Designing a minibinder against a lipocalin-like protein

The target was a lipocalin-like domain-containing protein from Pirellulaceae, or possibly one domain of it. Its site spread across several strands and their neighbouring loops, mixing hydrophobic side chains with polar and acidic ones. The binder had 64 residues, with two helices joined by a loop.

Target sequence: MSDDHQPIDAKDDSPEYRKQVWEAVSQRVESALMPLPTGSSLDGTWKFDLDMLGTRLPFATYAFGQGNSVVISQAMSASDGPTSETYRIPSDGRIELAGEVYHAATTTQGELVLFNGDQSLVLVATRQ

Starting binder: SRKESLKRKREIYIMIAEKLEEILDKIKENGGGKPSSKIIKLLEKALKSLKEYVDKLIEEEEEE

This is the structural model for those sequences.
């Protein structure tokens, strides 16, 4: 039997719940959201901003590379060195990134939008 | 006026810092597992930078 990967929560898997969350984030970032397709290439360097109350705060730089690798550097701090992590795009609209699972979307402007289910964390990234 | 604009910006960023602290607390409480410590550390550094920026705005406001 071919499953996508393990569901995290039955509520999280419902089409109605996903639609509600995605519509809320779409309104918050003022852009239509399209699911990031499985197999997409994120190769390159992205500036990730944290979306907070309509303000975009510099958060981190993620450099995605071969072998499902990502190197993360803090945007505002010079003292800590970059760290190496991994990522996967296991299904449309979902990314596993540095041990966390996010909804993953793109905008028509080419931005990457990552968010969790309760929308407490919303990241907006632009390719450098 | 510039002083009023700086004060408004400072007030907004203070609210953002308070919200970010709430988000951090929620993430830590929800059992941020081992990989979640990475996101927590990044968020803590963002919060620190935000607080430093607020201090800078206060200094600029006092110069006006």
């Amino acid at each position: 039997m071919s499953d996508d990967h393990q569901p995290i929560d039955a509520k999280d898997d419902s089409p109605e719940y996903r639609k509600q969350v995605w519509e809320a984030v779409s309104q918050r970032v003022e852009s239509a959201l399209m699911p990031l397709p499985t197999g997409s290439s994120l190769d390159g360097t992205w500036k990730f901003d944290l979306d907070m109350l309509g303000t975009r705060l510099p958060f981190a730089t993620y450099a995605f590379g071969q072998g499902n690798s990502v190197v993360i550097s803090q945007a505002m701090s010079a003292s800590d060195g970059p760290t190496s992590e991994t990522y996967r795009i296991p299904s449309d609209g979902r990314i596993e990134l540095a041990g966390e699972v996010y909804h993953a979307a793109t905008t028509t402007q080419g931005e990457l939008v990552l968010f969790n289910g309760d929308q407490s964390l919303v990241l907006v990234a632009t390719r450098q | 006026s510039r002083k009023e604009s700086l004060k408004r910006k400072r007030e907004i960023y203070i609210m953002i810092a308070e919200k970010l602290e709430e988000i951090l607390d929620k993430i830590k409480e929800n059992g941020g597992g081992k990989p979640s410590s990475k996101i927590i550390k990044l968020l803590e550094k963002a919060l620190k930078s935000l607080k430093e920026y607020v201090d800078k705005l206060i200094e600029e406001e006092e110069e006006e």

At the outset, the binder's first helix lay against target L50, M52, L53 and T55 and reached D118 and S120. Its second helix crossed target L57, F59, I72 and L121, with Q74, D80, E85 and E100 around them. All structures and all effects of edits were computed, not measured.

Each variant was made from the working design, the best so far, and compared with it. Edits always refer to binder residues.

1. I39L was expected to help a great deal. In the second helix, isoleucine had touched target F59, E100 and L121; leucine kept only the last two, and binder L20 lost target L50. The contacts did not explain the gain, though leucine generally suits a helix better than isoleucine, which branches close to the backbone. This became the working design.

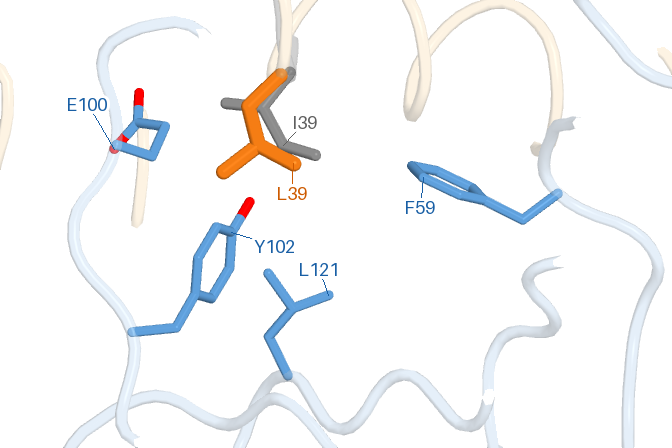
I39L is shown with target F59, E100, Y102 and L121, with the old side chain in gray, the new one in orange and target residues in blue. Throughout, dashed lines are the polar contacts of just the one model drawn; the text goes by what most predictions agree on, which may be fewer bonds.

2. M15V, L20F, K26D and L39R together were expected to hurt badly, and the binder could not be placed reliably. K26D put an acid where lysine had paired with target D118, while L39R brought charge toward the hydrophobic target L121. Either might have contributed. The edits were dropped.

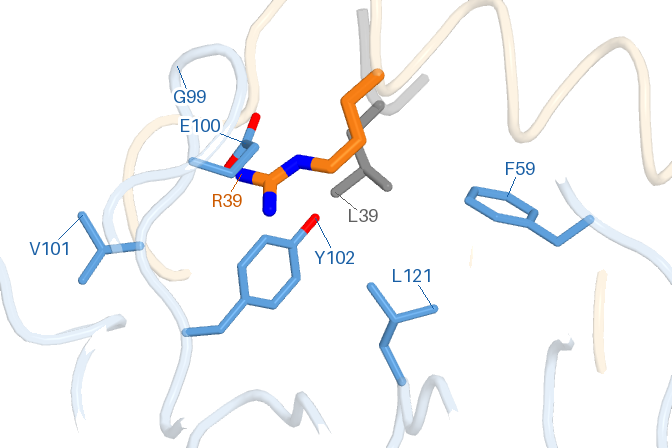
L39R, laid onto the earlier design's pose, is shown with target F59, E100, Y102 and L121.

3. The pair G31K and A46L was expected to help. Glycine had made no lasting contact, whereas lysine formed a salt bridge with target E100. In the second helix, alanine had only grazed target L50 and F59, whereas leucine rested against target L50, L57 and M76. Both charge pairing and better hydrophobic filling were plausible reasons, and both edits were carried forward.

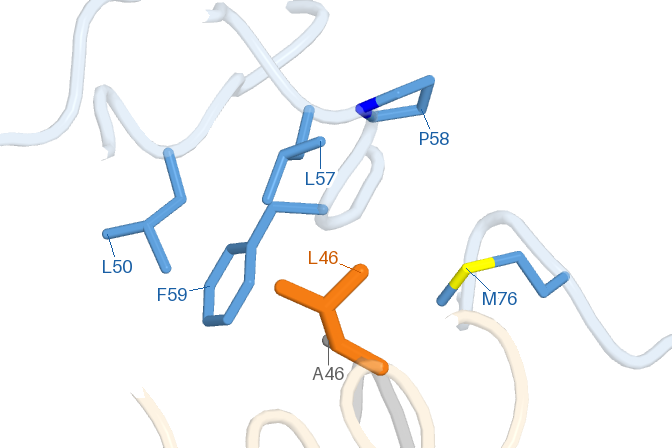
A46L is shown with target L50, L57, P58, F59 and M76.

4. With I16L, L39E, L42F and L46Y, the variant was expected to suffer greatly, and no dependable placement emerged. All four positions had touched hydrophobic target residues. Glutamate beside target E100 may have been repelled, and the two rings may have crowded the surface around target L57 and F59. None was kept.

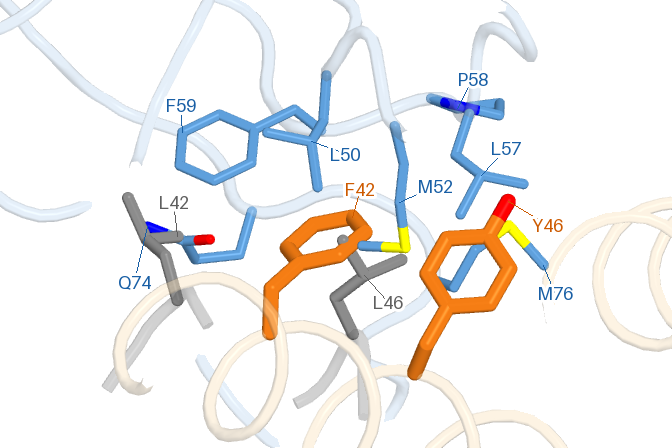
L46Y and L42F are shown with target L50, L57, F59, Q74 and M76.

5. K41R alone was expected to make no real difference. Neither lysine nor arginine held a steady contact with the target from this second-helix position, and the charge was unchanged. The working design stayed as it was.

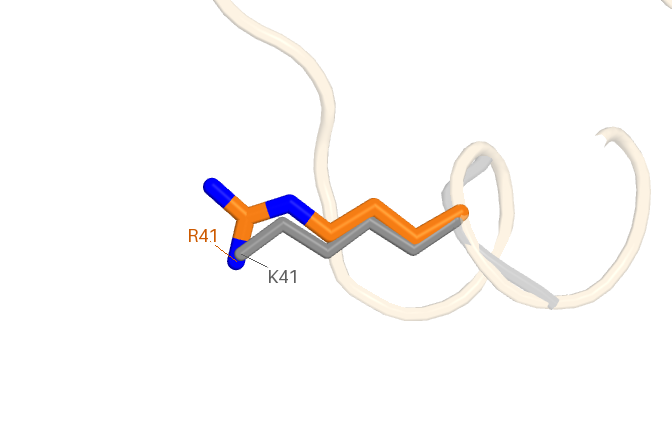
K41R is shown, with no target residue near enough to draw.

6. Combining I16T, S37D, L42K and L46I was expected to hurt severely, leaving the binding arrangement uncertain. The loop serine had hydrogen-bonded to target E100, which aspartate might repel. Threonine and lysine also replaced hydrophobic side chains that had covered target M52 and F59, respectively. No single edit could be blamed, and all were discarded.

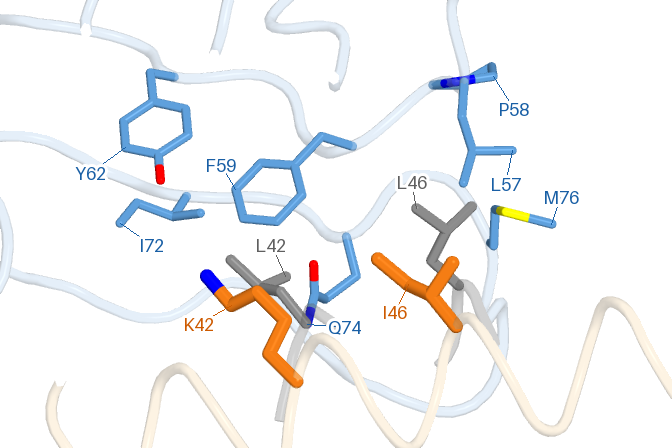
L42K and L46I are shown with target L57, F59, I72, Q74 and M76.

7. K19A, I23V, K41R and K45N were, as a group, expected to help. In the first helix, alanine kept lysine's contact with target M52 and added L53, while valine kept target S120 but gave up M52 and L121. In the second, asparagine traded lysine's salt bridge with target D80 for hydrogen bonds to Q74 and D80, and binder R41 now supplied that bridge. Arginine had done nothing alone, so shortening residue 45 may have given it access, though the credit could not be divided. All four entered the working design.

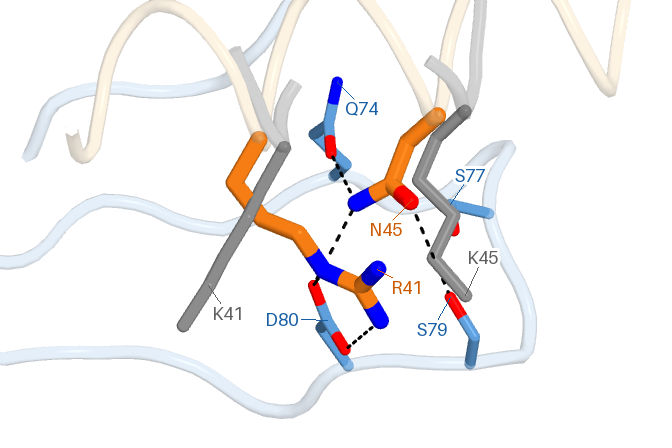
K45N and K41R are shown with target Q74, S77, S79 and D80.

8. V23L was expected neither to help nor to hurt. Leucine kept target S120 and also reached L121, but binder L43 lost target L121 and binder L20 lost target M52. The longer side chain seemed merely to redistribute contacts, and valine stayed.

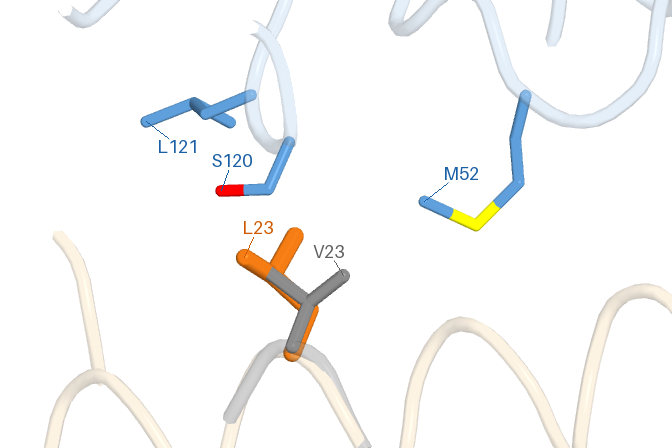
V23L is shown with target M52, S120 and L121.

9. The set I16V, N30D, L39F and L43K was expected to do great harm, and it yielded no trustworthy complex. Binder L43 had lain against target F59 and L121, probably a poor setting for lysine's charge. Valine also offered less bulk where isoleucine had spanned target M52, L53, T55 and L57. The set was dropped.

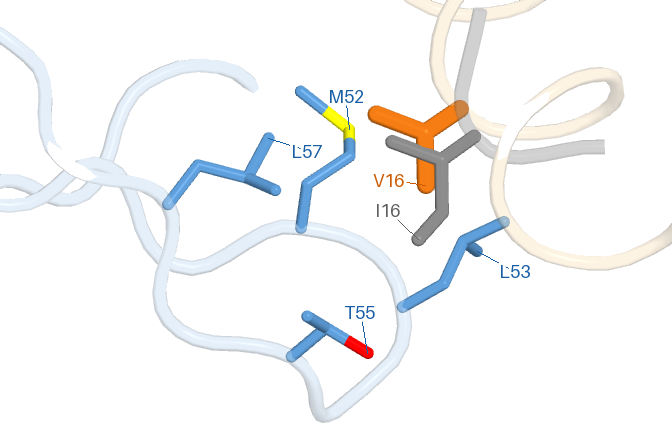
I16V, laid onto the earlier design's pose, is shown with target M52, L53, T55 and L57.

10. For S5M, little change was expected. Early in the first helix, neither residue engaged the target. The hydrogen bond from binder S37 to target E100 disappeared without evident cost, suggesting it was dispensable. Serine was retained.

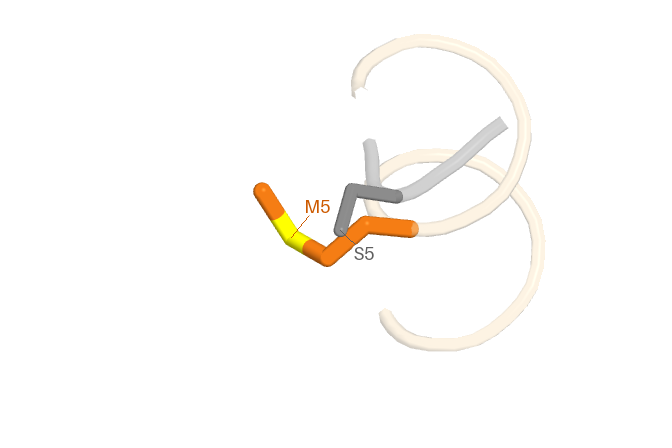
S5M is shown, with no target residue within drawing range.

11. L39F with L42A was expected to hurt. Phenylalanine kept target L121 and exchanged E100 for F59. Alanine still touched target F59 and Q74, but lost I72 and the backbone hydrogen bond with Q74. Binder A19 and L20 also slipped off target M52. Extra bulk at one position apparently did not make up for its removal at the other, and both leucines stayed.

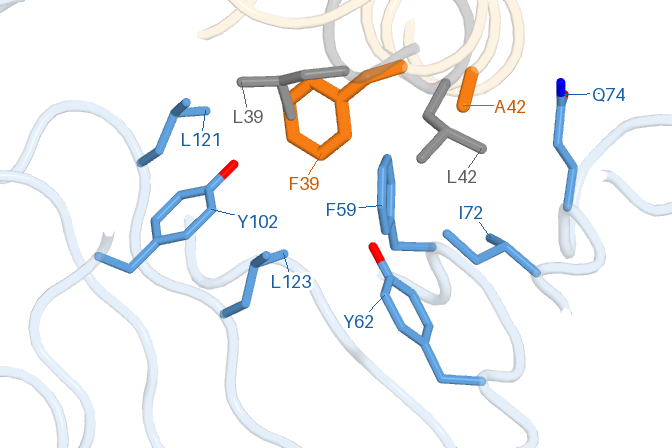
L39F and L42A are shown with target F59, I72, Q74, Y102 and L121.

12. I12K was expected to leave things much the same. Lysine reached target T55 from the first helix, where isoleucine had made no regular contact. A touch at the rim evidently added little, and the edit was not adopted.

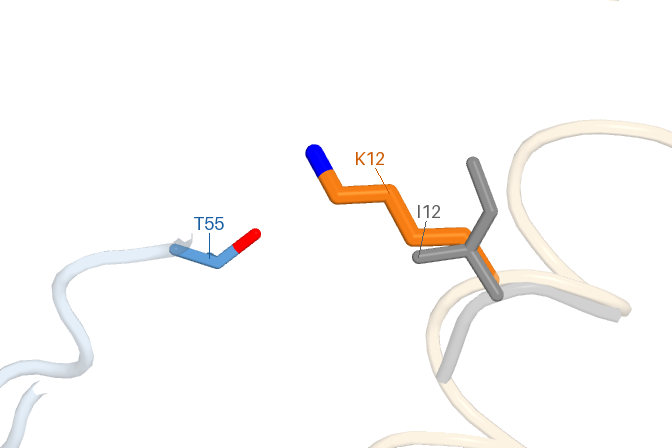
I12K is shown with target T55.

13. Together, L42I, L46F, S49A and L50K were expected to hurt greatly, and the model found no convincing fit. Binder L46 and L50 had both covered target L57. A ring at one and a charge at the other may have spoiled that patch, as might the altered branching at 42. All were set aside.

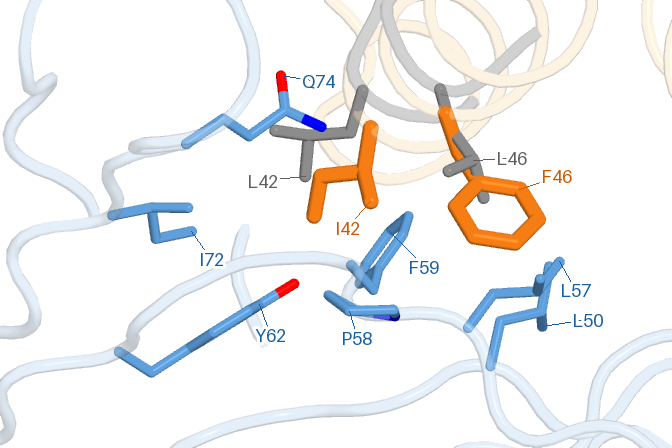
L46F and L42I, laid onto the earlier design's pose, are shown with target L50, L57, F59, I72 and Q74.

14. From N30E and N45A, no appreciable effect was expected. Position 30 stayed out of contact. Alanine gave up asparagine's hydrogen bonds to target Q74 and D80, but binder K38 gained a salt bridge with target D80 and a hydrogen bond to the backbone of target G81. This polar edge seemed able to change partners. The working design was unchanged.

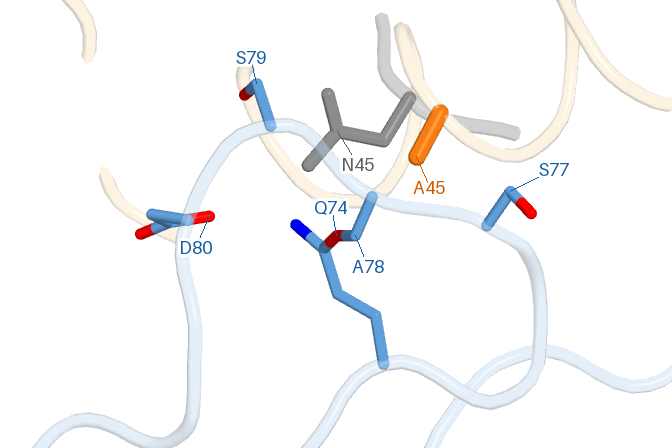
N45A is shown with target Q74, S77, S79 and D80.

15. L20F and S37L were jointly expected to hurt. Phenylalanine added target L50 and L57 to leucine's contact with M52, yet binder A19 lost target M52 and binder L43 lost target L121. The ring may have displaced its neighbours. Leucine at 37 could not keep serine's hydrogen bond to target E100, although binder S36 took it over. Neither edit was kept.

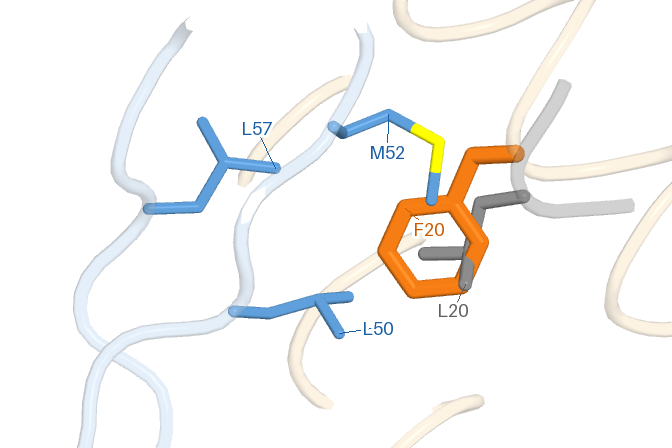
L20F is shown with target L50, M52 and L57.

16. The variant carrying L42H and L43V was expected to fare worse. Histidine hydrogen-bonded to the backbone of target F59 but lost I72. Valine no longer reached target F59 or L121, and binder I16 came away from target M52 and L53. The new bond probably could not repay the lost hydrophobic cover, and both edits were dropped.

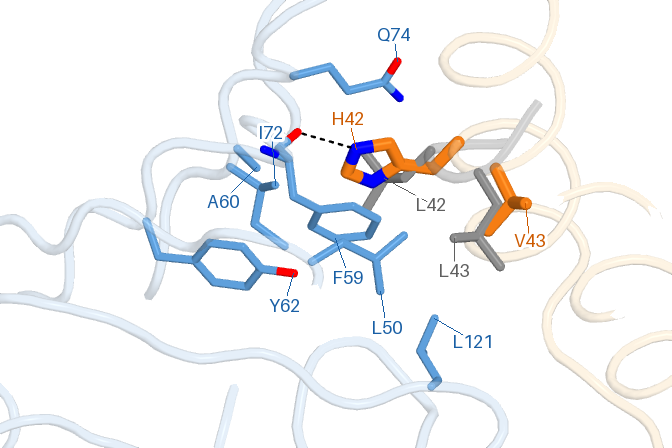
L42H and L43V are shown with target L50, F59, I72, Q74 and L121.

17. I16D, A19G, L39R and L42Y were expected to hurt heavily, with no reliable docking arrangement. Charges replaced hydrophobic residues facing target M52 and L121, glycine may have loosened the first helix, and tyrosine may have been too large beside target I72. These possibilities could not be separated, and nothing was carried forward.

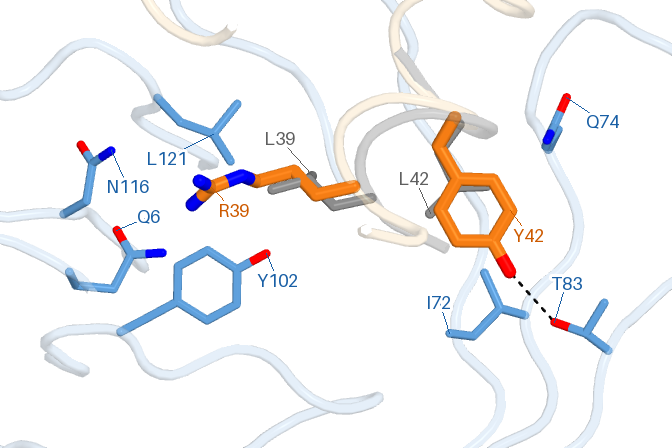
L42Y and L39R are shown with target I72, Q74, T83, Y102 and L121.

18. Taken together, I27L, K38A, N45D and L46I were expected to hurt. Leucine at 27 only brushed target L121. Alanine lost lysine's hold on target I72 and T83. Aspartate kept the hydrogen bond to target Q74 but not to D80, perhaps because like charges repel. Isoleucine at 46 shifted from target L50 and L57 to F59 and M76. Any of these losses might have mattered, and the working design stood.

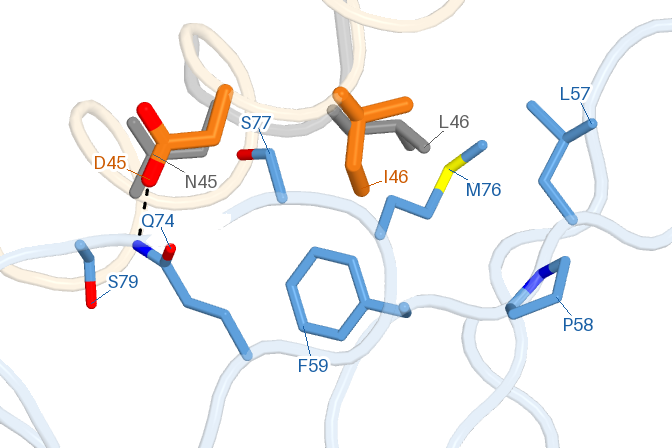
L46I and N45D are shown with target L57, F59, Q74, M76 and S77.

19. I27M paired with L42V was expected to hurt. Methionine newly reached target L121, but valine, while keeping target F59 and Q74, lost I72 and the backbone hydrogen bond. Binder K31 also lost its salt bridge with target E100, and binder A19 and L20 left target M52. As with alanine and histidine at 42, losing target I72 accompanied a setback, though never through an isolated edit. Both edits were dropped.

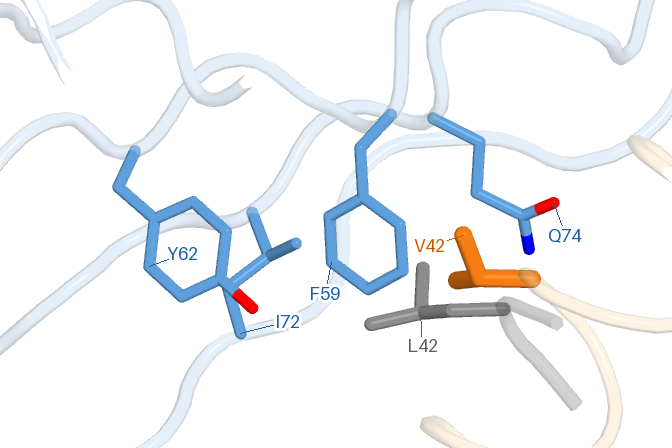
L42V is shown with target F59, Y62, I72 and Q74.

The best design overall was variant 7, carrying K19A, I23V, G31K, I39L, K41R, K45N and A46L. It was predicted to be far better than the start, with a confidently modelled interface.

Final binder: SRKESLKRKREIYIMIAEALEEVLDKIKENKGGKPSSKLIRLLENLLKSLKEYVDKLIEEEEEE

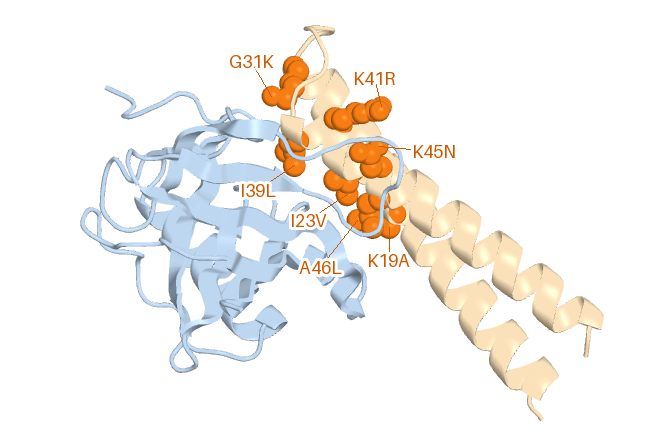
The whole final complex is shown with the target in pale blue, the binder in pale orange and the side chains that differ from the start as orange spheres.

For this target, the predictions favored a row of leucines on the binder's second helix: 39 against target L121, 42 against F59 and I72, 43 against F59 and L121, and 46 and 50 against L57. Only leucine 39 showed its benefit in isolation, but every variant that replaced leucine 42 was predicted to be worse. On the first helix, they favored hydrophobic I16, A19 and L20 over target M52 and its neighbours, with either valine or leucine at 23.

Around that core, the favored design set binder K26, K31 and R41 against target D118, E100 and D80, with binder K38 hydrogen-bonded to target T83. The hydrogen bonds from binder 37 and 45 appeared replaceable, and the edits tried at 5 and 12 mattered little. With the caution that these changes came in groups, the predictions argued against charges or aromatic rings in the hydrophobic core, shorter side chains at 42 and 43, and acids facing the target's own acids.